User: The target is the surface antigen domain-containing protein from Zobellella endophytica.

Target sequence: MTRQGMRKTRGGFGLLLPVLVAGCGATGMGSGTPLYLAMTDGDVAQADRAVQRALETAPSETPIGWYNQDSGNSGSITPLDTYVSRSGHYCRHYRERLVLGEHSESYLDTACRNGDGIWIPVPTPAP

Starting nanobody sequence: QVQLVESGGGSVQAGGSLRLSCAASGSFLSIRVYGWYRQAPGKQRELVAAIDSSGVTYYADFVKGRFTISRDNAKNTVYLQMNSLKPEDTAVYYCKALVYGRRGPPFLKFYWGQGTQVTVSS

A model of the two together, with the target as the first chain:
């Protein structure tokens, strides 16, 4: 993310360092706007692959990240626990973090593995 | 694939009400989030309201309690109840959805409806 480093010599000579500046696009959203709706199509594709990989393969508490170099947006999927639904499907709770410019949000969600091997978010079941 | 079809638009006098509907049809597994957007002539499309799969809602500041978003998951339909309409609400209203499809990867994709006209006369 953005960081400013400066090296000075006498006489006001400055050292220019690359400055990572958060994109203006994400800051154009109103407060509380769901970041899911601000994602680009490329972001959505990246996040989808990360969800599928993380829930299928990653141990609990092991984040799987994604980055879209075209947008500069990123996110991660952290599986939490695994259980079996009443219908016999494997399900996992997970945390999804989205970072779009200077905005970030984390979401707790649940997904279950369907008969085709696809992990689909579902309403969180009662404990 | 997936189609979103808006309905319920029309003309009303200021202070009136309209209820918009957006029905999702086609082959898909679920819908993660719906958004209602609007675009007035010469303006950029802007988010009006959103609702996620758990029923958590978001409203743009200009709504000021006048609009209510809801969803019926059994019918794959999202609604926007618009009350106390003002002439500045005149726009084409679009439904957007983030949909889990049956084909992928990627299995997540955005879809847009074609829009429905809302006209509020003074």

All structures and binding effects here are computed, and none has been checked by experiment.

The first mutant has F107N and L108E in CDR3, numbering sequentially along each chain. Binder Phe107 rests against target Asp48, Gln52 and Ile118, and Leu108 against target Val44 and Asp48. What happens?

Reply: Predicted binding is greatly reduced. Asn107 keeps a backbone hydrogen bond to target Asp48 but loses the ring's packing. Glu108 brings a negative charge near that same aspartate, so repulsion probably adds to the cost.

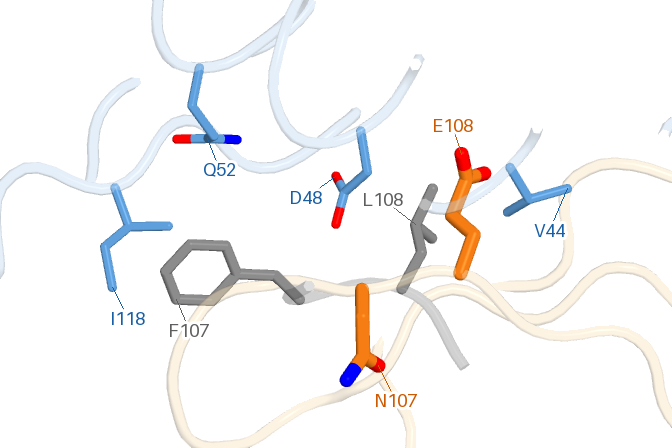
F107N and L108E near target Val44, Asp48, Gln52 and Ile118, with old side chains gray, new ones orange and target residues blue. These views use one predicted model apiece and draw its polar contacts as dashes; some don't hold up in repeat predictions, and the text doesn't count them.

User: What about G35Y with Y100W? Gly35 in CDR1 grazes target Leu37, while Tyr100 in CDR3 lies against target Pro121.

Reply: This pair sharply reduces predicted binding, and the mutant cannot be placed reliably on the target. Both changes add bulk, so crowding is possible, but no contacts confirm it.

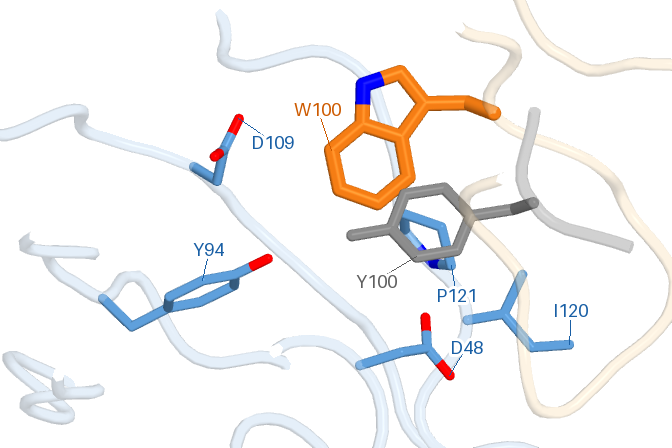
Y100W with target Asp48, Tyr94, Asp109, Ile120 and Pro121.

User: How do F107V and L108N fare? They replace the binder side chains covering target Val44, Asp48, Gln52 and Ile118.

Reply: Predicted binding is reduced. In a shifted pose, Asn108 hydrogen-bonds to target Asp48, which Val107 only brushes. The new polar contact apparently does not make up for the lost packing.

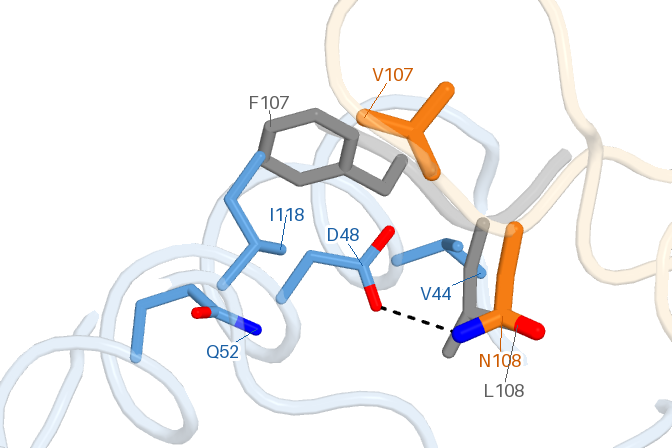
F107V and L108N beside target Val44, Asp48, Gln52 and Ile118.

User: Next are R32L and G35N in CDR1. Arg32 lies against and hydrogen-bonds to target Tyr36, and forms salt bridges with target Glu96 and Asp109. Gly35 just reaches target Leu37.

Reply: Predicted binding is greatly reduced, with no dependable pose. Leucine cannot pair with the two acidic residues, a plausible cause, although G35N may also contribute.

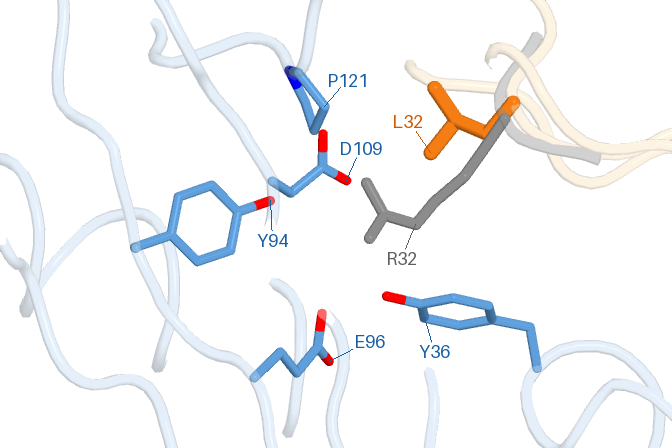
R32L overlaid on the parent's pose, with target Tyr36, Glu96 and Asp109.

User: And S30F with F110H? Ser30 in CDR1 lightly contacts target Ile120 and Pro121. Phe110 in CDR3 sits against target Leu37, Met39 and Val44.

Reply: Predicted binding is improved, and this mutant becomes the parent sequence. Phe30 covers target Pro121, Val122 and Pro123, while His110 stays against target Met39 and hydrogen-bonds to the backbone of Tyr36. The pose shifts, costing binder Arg32 its bonds to target Tyr36 and Glu96. The added nonpolar contact, the histidine's hydrogen bond or both may outweigh that loss.

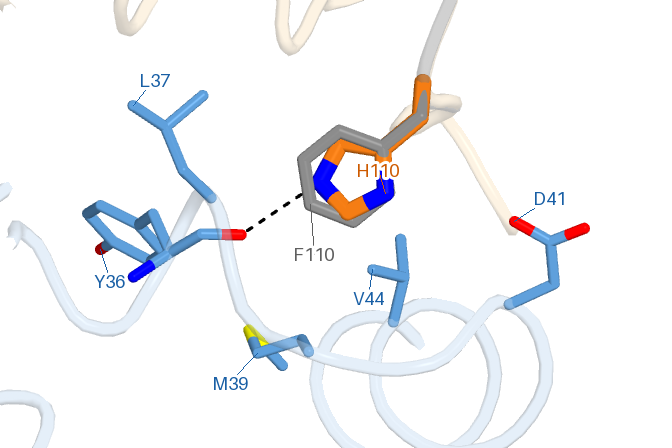
F110H near target Tyr36, Leu37, Met39 and Asp41, with the old binder overlaid on the new pose.

User: In this parent, Phe107 contacts target Asp48, Ile118, Ile120 and Pro121, and Leu108 contacts target Val44. Both make backbone hydrogen bonds to Asp48. What do F107M and L108G do?

Reply: They improve predicted binding, so both join the parent sequence. Met107 only skims target Asp48, and Gly108 keeps its backbone bond. As the pose adjusts, binder Tyr100 leaves target Pro121 to hydrogen-bond with Asp48, and binder Arg32 regains its salt bridge to target Glu96. Glycine's flexibility may let the loop settle better, though its effect cannot be separated from methionine's.

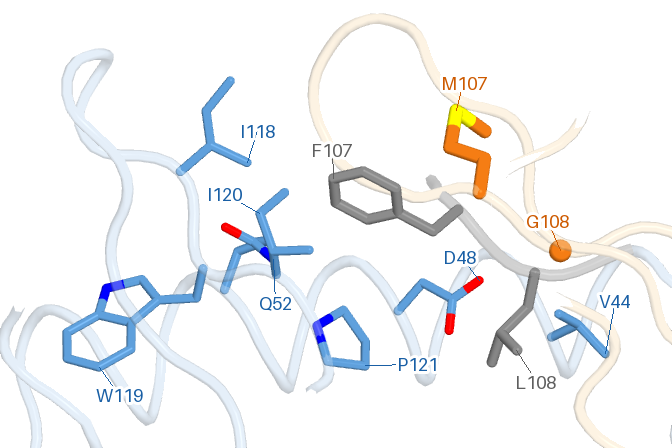
F107M and L108G with target Val44, Asp48, Ile118, Ile120 and Pro121.

User: What about K96R and Y100F in CDR3? Lys96 lies along target Leu37 and hydrogen-bonds to its backbone, and Tyr100 bonds to target Asp48.

Reply: Predicted binding is strongly reduced. The binder adopts a different pose, with Arg96 only grazing target Leu37 and Met39, and Phe100 against target Pro121. Although both changes are conservative, the hydrogen bonds at both positions disappear, which probably matters.

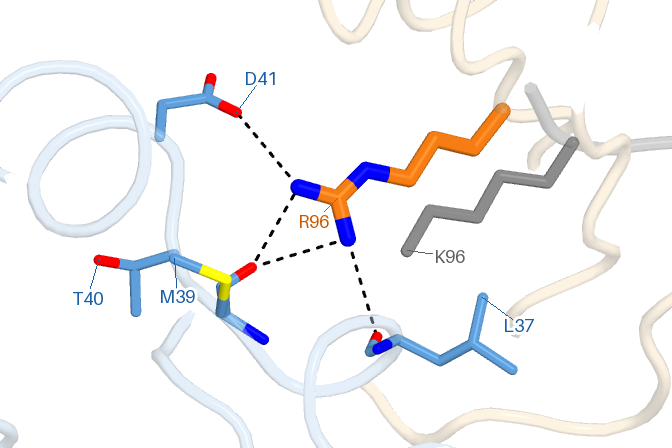
K96R beside target Leu37, Met39, Thr40 and Asp41.

User: Another CDR3 mutant combines G104D and G108Y. Gly104 brushes target Ile118, and Gly108 has its backbone bond to target Asp48.

Reply: Here predicted binding is reduced. Asp104 finds no lasting partner, while Tyr108 keeps the bond and leans on target Asp48 and Pro121. Binder Arg32 loses target Glu96, and binder Val33 loses target Tyr36, so accommodating the ring may come at CDR1's expense.

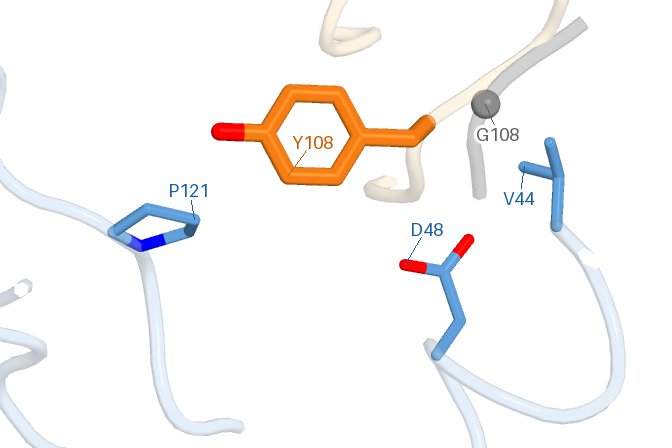
G108Y with target Val44, Asp48 and Pro121.

User: How about R32Y and K109H? Arg32 meets target Tyr36, Glu96 and Asp109, whereas Lys109 in CDR3 hardly reaches target Asp41.

Reply: The result is greatly reduced predicted binding. Tyr32 hydrogen-bonds to target Asp109, and His109 has no stable contact. A neutral hydroxyl is probably a poor substitute for arginine's charge at this acidic patch.

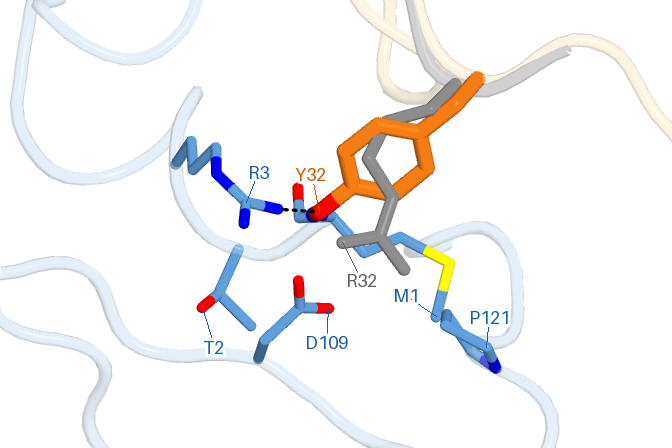
R32Y with target Met1, Thr2, Arg3, Asp109 and Pro121, the old binder overlaid on the new pose.

User: What follows from Y58Q and L98I? Tyr58 in CDR2 lies across target Gly32, Thr33 and Pro34, and Leu98 in CDR3 meets target Tyr36 and Val44.

Reply: Predicted binding is heavily reduced, and no trustworthy pose emerges to explain it. Glutamine lacks the broad ring and isoleucine branches closer to the backbone, so either could spoil the fit.

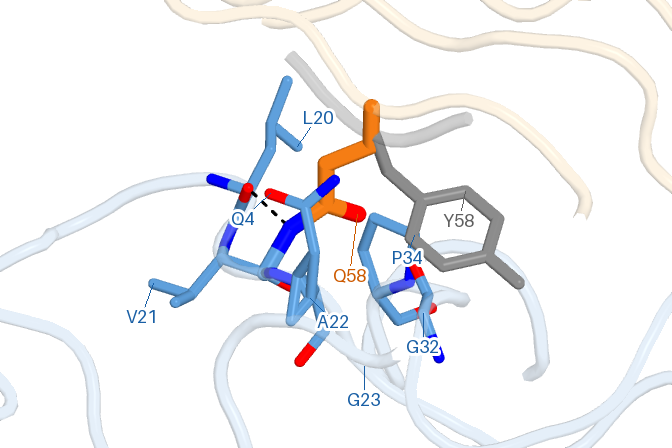
Y58Q with target residues including Gly32 and Pro34.

User: And Y100Q with M107P? Tyr100 hydrogen-bonds to target Asp48, which Met107 touches only lightly.

Reply: These greatly reduce predicted binding. Gln100 moves to target Ile120 and Pro121, while binder Arg32 trades target Tyr36, Glu96 and Asp109 for a salt bridge with Asp48. Losing tyrosine or stiffening the loop with proline could drive this shift.

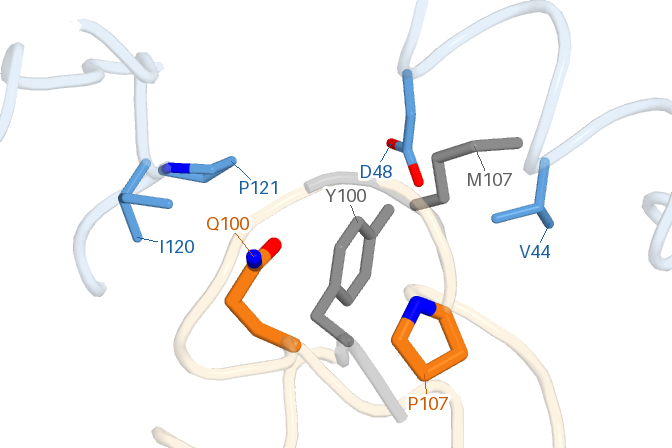
Y100Q and M107P near target Val44, Asp48, Ile120 and Pro121.

User: Consider R32F and L98W. Arg32 pairs with target Glu96 and Asp109, Leu98 touches target Val44, and both contact target Tyr36.

Reply: Predicted binding is much reduced. The binder sits differently, with Phe32 on target Thr124 and Trp98 on target Tyr36 and Leu37. Lost charge and added bulk may both disfavor the earlier arrangement.

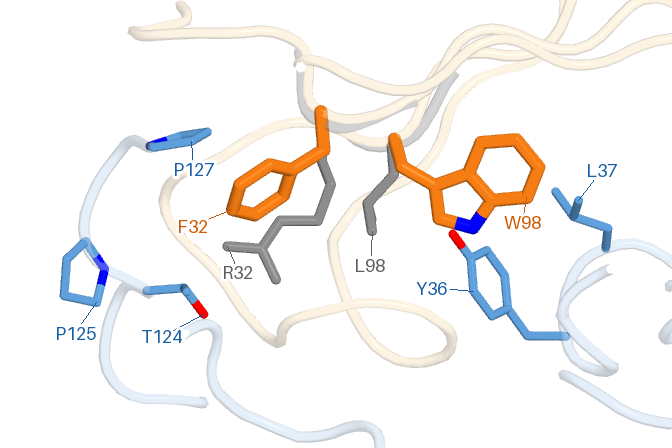
R32F and L98W with target Tyr36, Leu37 and Thr124, the old binder overlaid on the new pose.

User: What of Y58W and H110S? Tyr58 spans target Gly32 to Pro34. His110 touches target Met39 and hydrogen-bonds to Asp41 and the Tyr36 backbone.

Reply: Together they sharply reduce predicted binding. The pose shifts, Trp58 retains only target Pro34, and Ser110 scarcely reaches target Asp41. Serine seems too short to replace histidine's bonds, and the larger ring may fit the target loop less well.

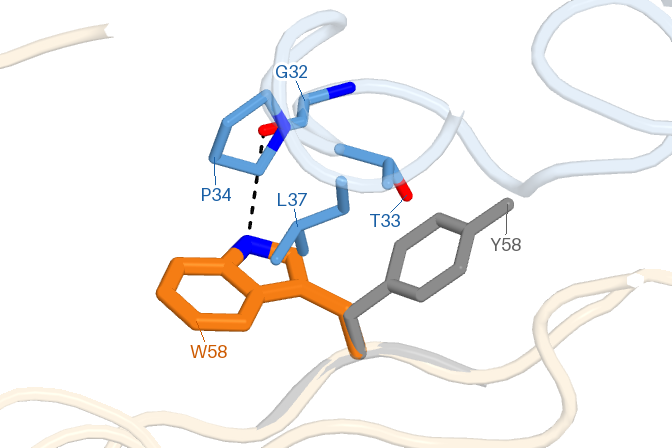
Y58W near target Gly32, Thr33, Pro34 and Leu37, with the old binder overlaid on the new pose.

User: Next come P105T and G108S in CDR3. Pro105 rests on target Gln52 and Ile118, and Gly108 bonds to target Asp48.

Reply: Predicted binding is reduced. Ser108 adds a hydrogen bond to target Asp48, but Thr105 makes no persistent contact, and binder Arg32 switches from target Asp109 to Asp48. Lost proline packing and the shifted pose may outweigh the extra bond.

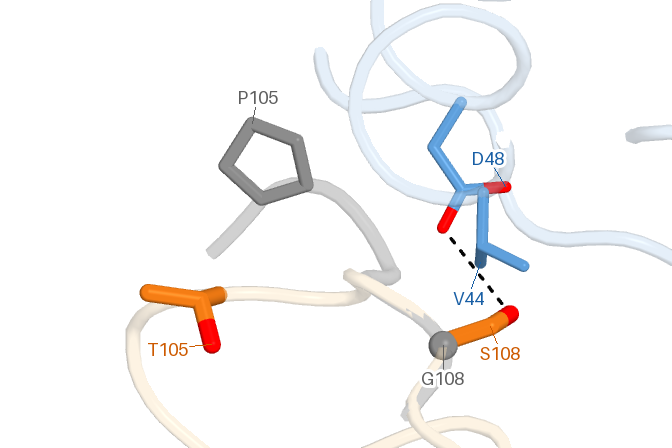
G108S and P105T with target Val44 and Asp48, the old binder overlaid on the new pose.

User: How do L29S and P106V compare? Leu29 in CDR1 grazes target Ile120, and Pro106 in CDR3 sits on target Ile120 and Pro121.

Reply: Predicted binding is essentially unchanged, and the parent sequence stays. Ser29 hydrogen-bonds to the backbone of target Pro121, while Val106 brushes target Ala45 and Asp48. Binder Arg32 gains a bond to target Tyr94 but loses Glu96, and binder Tyr100 moves from target Asp48 to Pro121. Gains and losses appear to cancel.

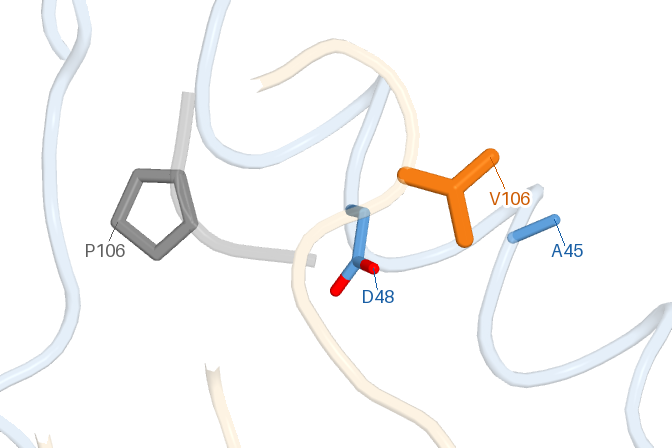
P106V near target Ala45 and Asp48, with the old binder overlaid on the new pose.

User: What about R103G and H110P in CDR3? Arg103 has no consistent partner, while His110 engages target Tyr36, Met39 and Asp41.

Reply: Predicted binding is greatly reduced, and the pose is uncertain. Proline has neither histidine's polar ring nor a backbone NH, making H110P the likelier cause, though R103G cannot be excluded.

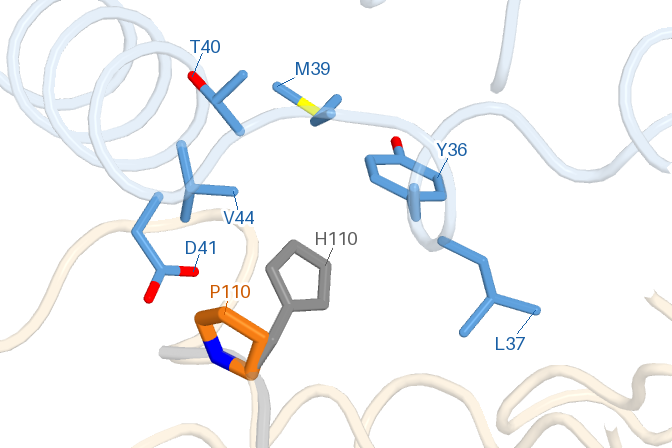
H110P overlaid on the parent's pose, with target Tyr36, Met39 and Asp41.

User: And S54A with P106I? Ser54 in CDR2 skims target Thr124, and Pro106 contacts target Ile120 and Pro121.

Reply: This mutant has reduced predicted binding. Ala54 settles against target Thr124, and Ile106 against target Ile118 and Ile120. However, binder Val33, Ala50 and Tyr58 lose contact with target Tyr36, Pro34 and Thr33, respectively, suggesting that the shifted pose costs more than it gains.

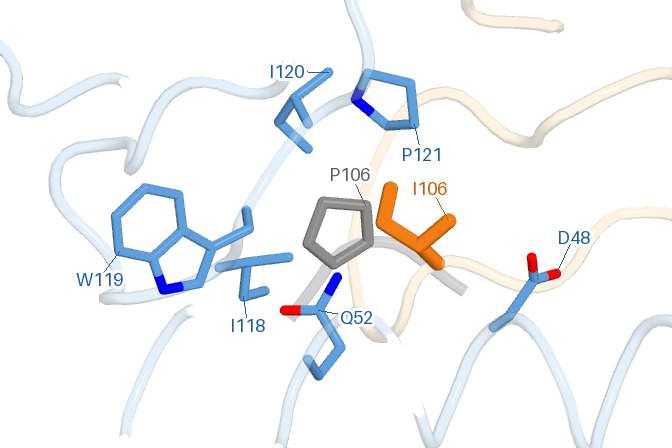
P106I with target Gln52, Ile118, Ile120 and Pro121.

User: Which design is best overall, and what does this target want from a binder?

Reply: The best carries S30F, F107M, L108G and F110H. Its predicted binding is greatly improved over the start, and its interface is modeled with confidence.

Final sequence: QVQLVESGGGSVQAGGSLRLSCAASGSFLFIRVYGWYRQAPGKQRELVAAIDSSGVTYYADFVKGRFTISRDNAKNTVYLQMNSLKPEDTAVYYCKALVYGRRGPPMGKHYWGQGTQVTVSS

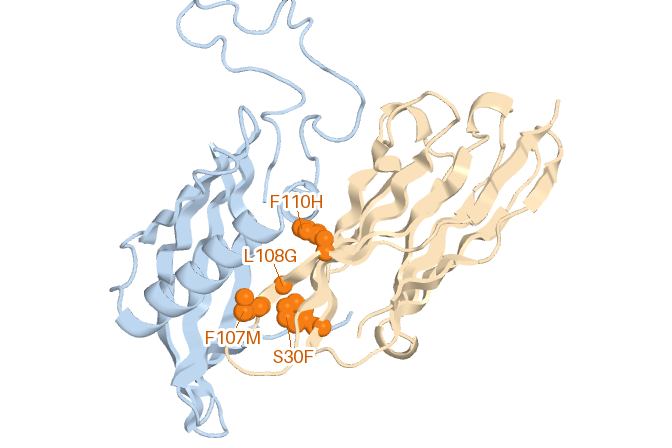
The final complex, with the target pale blue, the binder pale orange and side chains that differ from the start as orange spheres.

The predictions favor arginine at binder position 32, facing target Glu96 and Asp109. They also favor snug packing, with binder Tyr58 across target Gly32 to Pro34, binder Val33 and Leu98 around target Tyr36, and binder Phe30, Pro105 and Pro106 along target Ile118 to Pro121.

The favored hydrogen bonds run from binder Lys96 to the target's Leu37 backbone, from binder His110 to target Tyr36 and Asp41, and from binder Tyr100 and a small, flexible Gly108 to target Asp48.

Because the changes come in pairs, these individual preferences are inferences. With that limit, the predictions argue against removing the charge at binder position 32, placing an acid beside target Asp48, adding bulk at binder positions 35, 58, 98 or 108, and putting serine or proline at 110. They also disfavor most local gains that come with lost contacts elsewhere in the interface.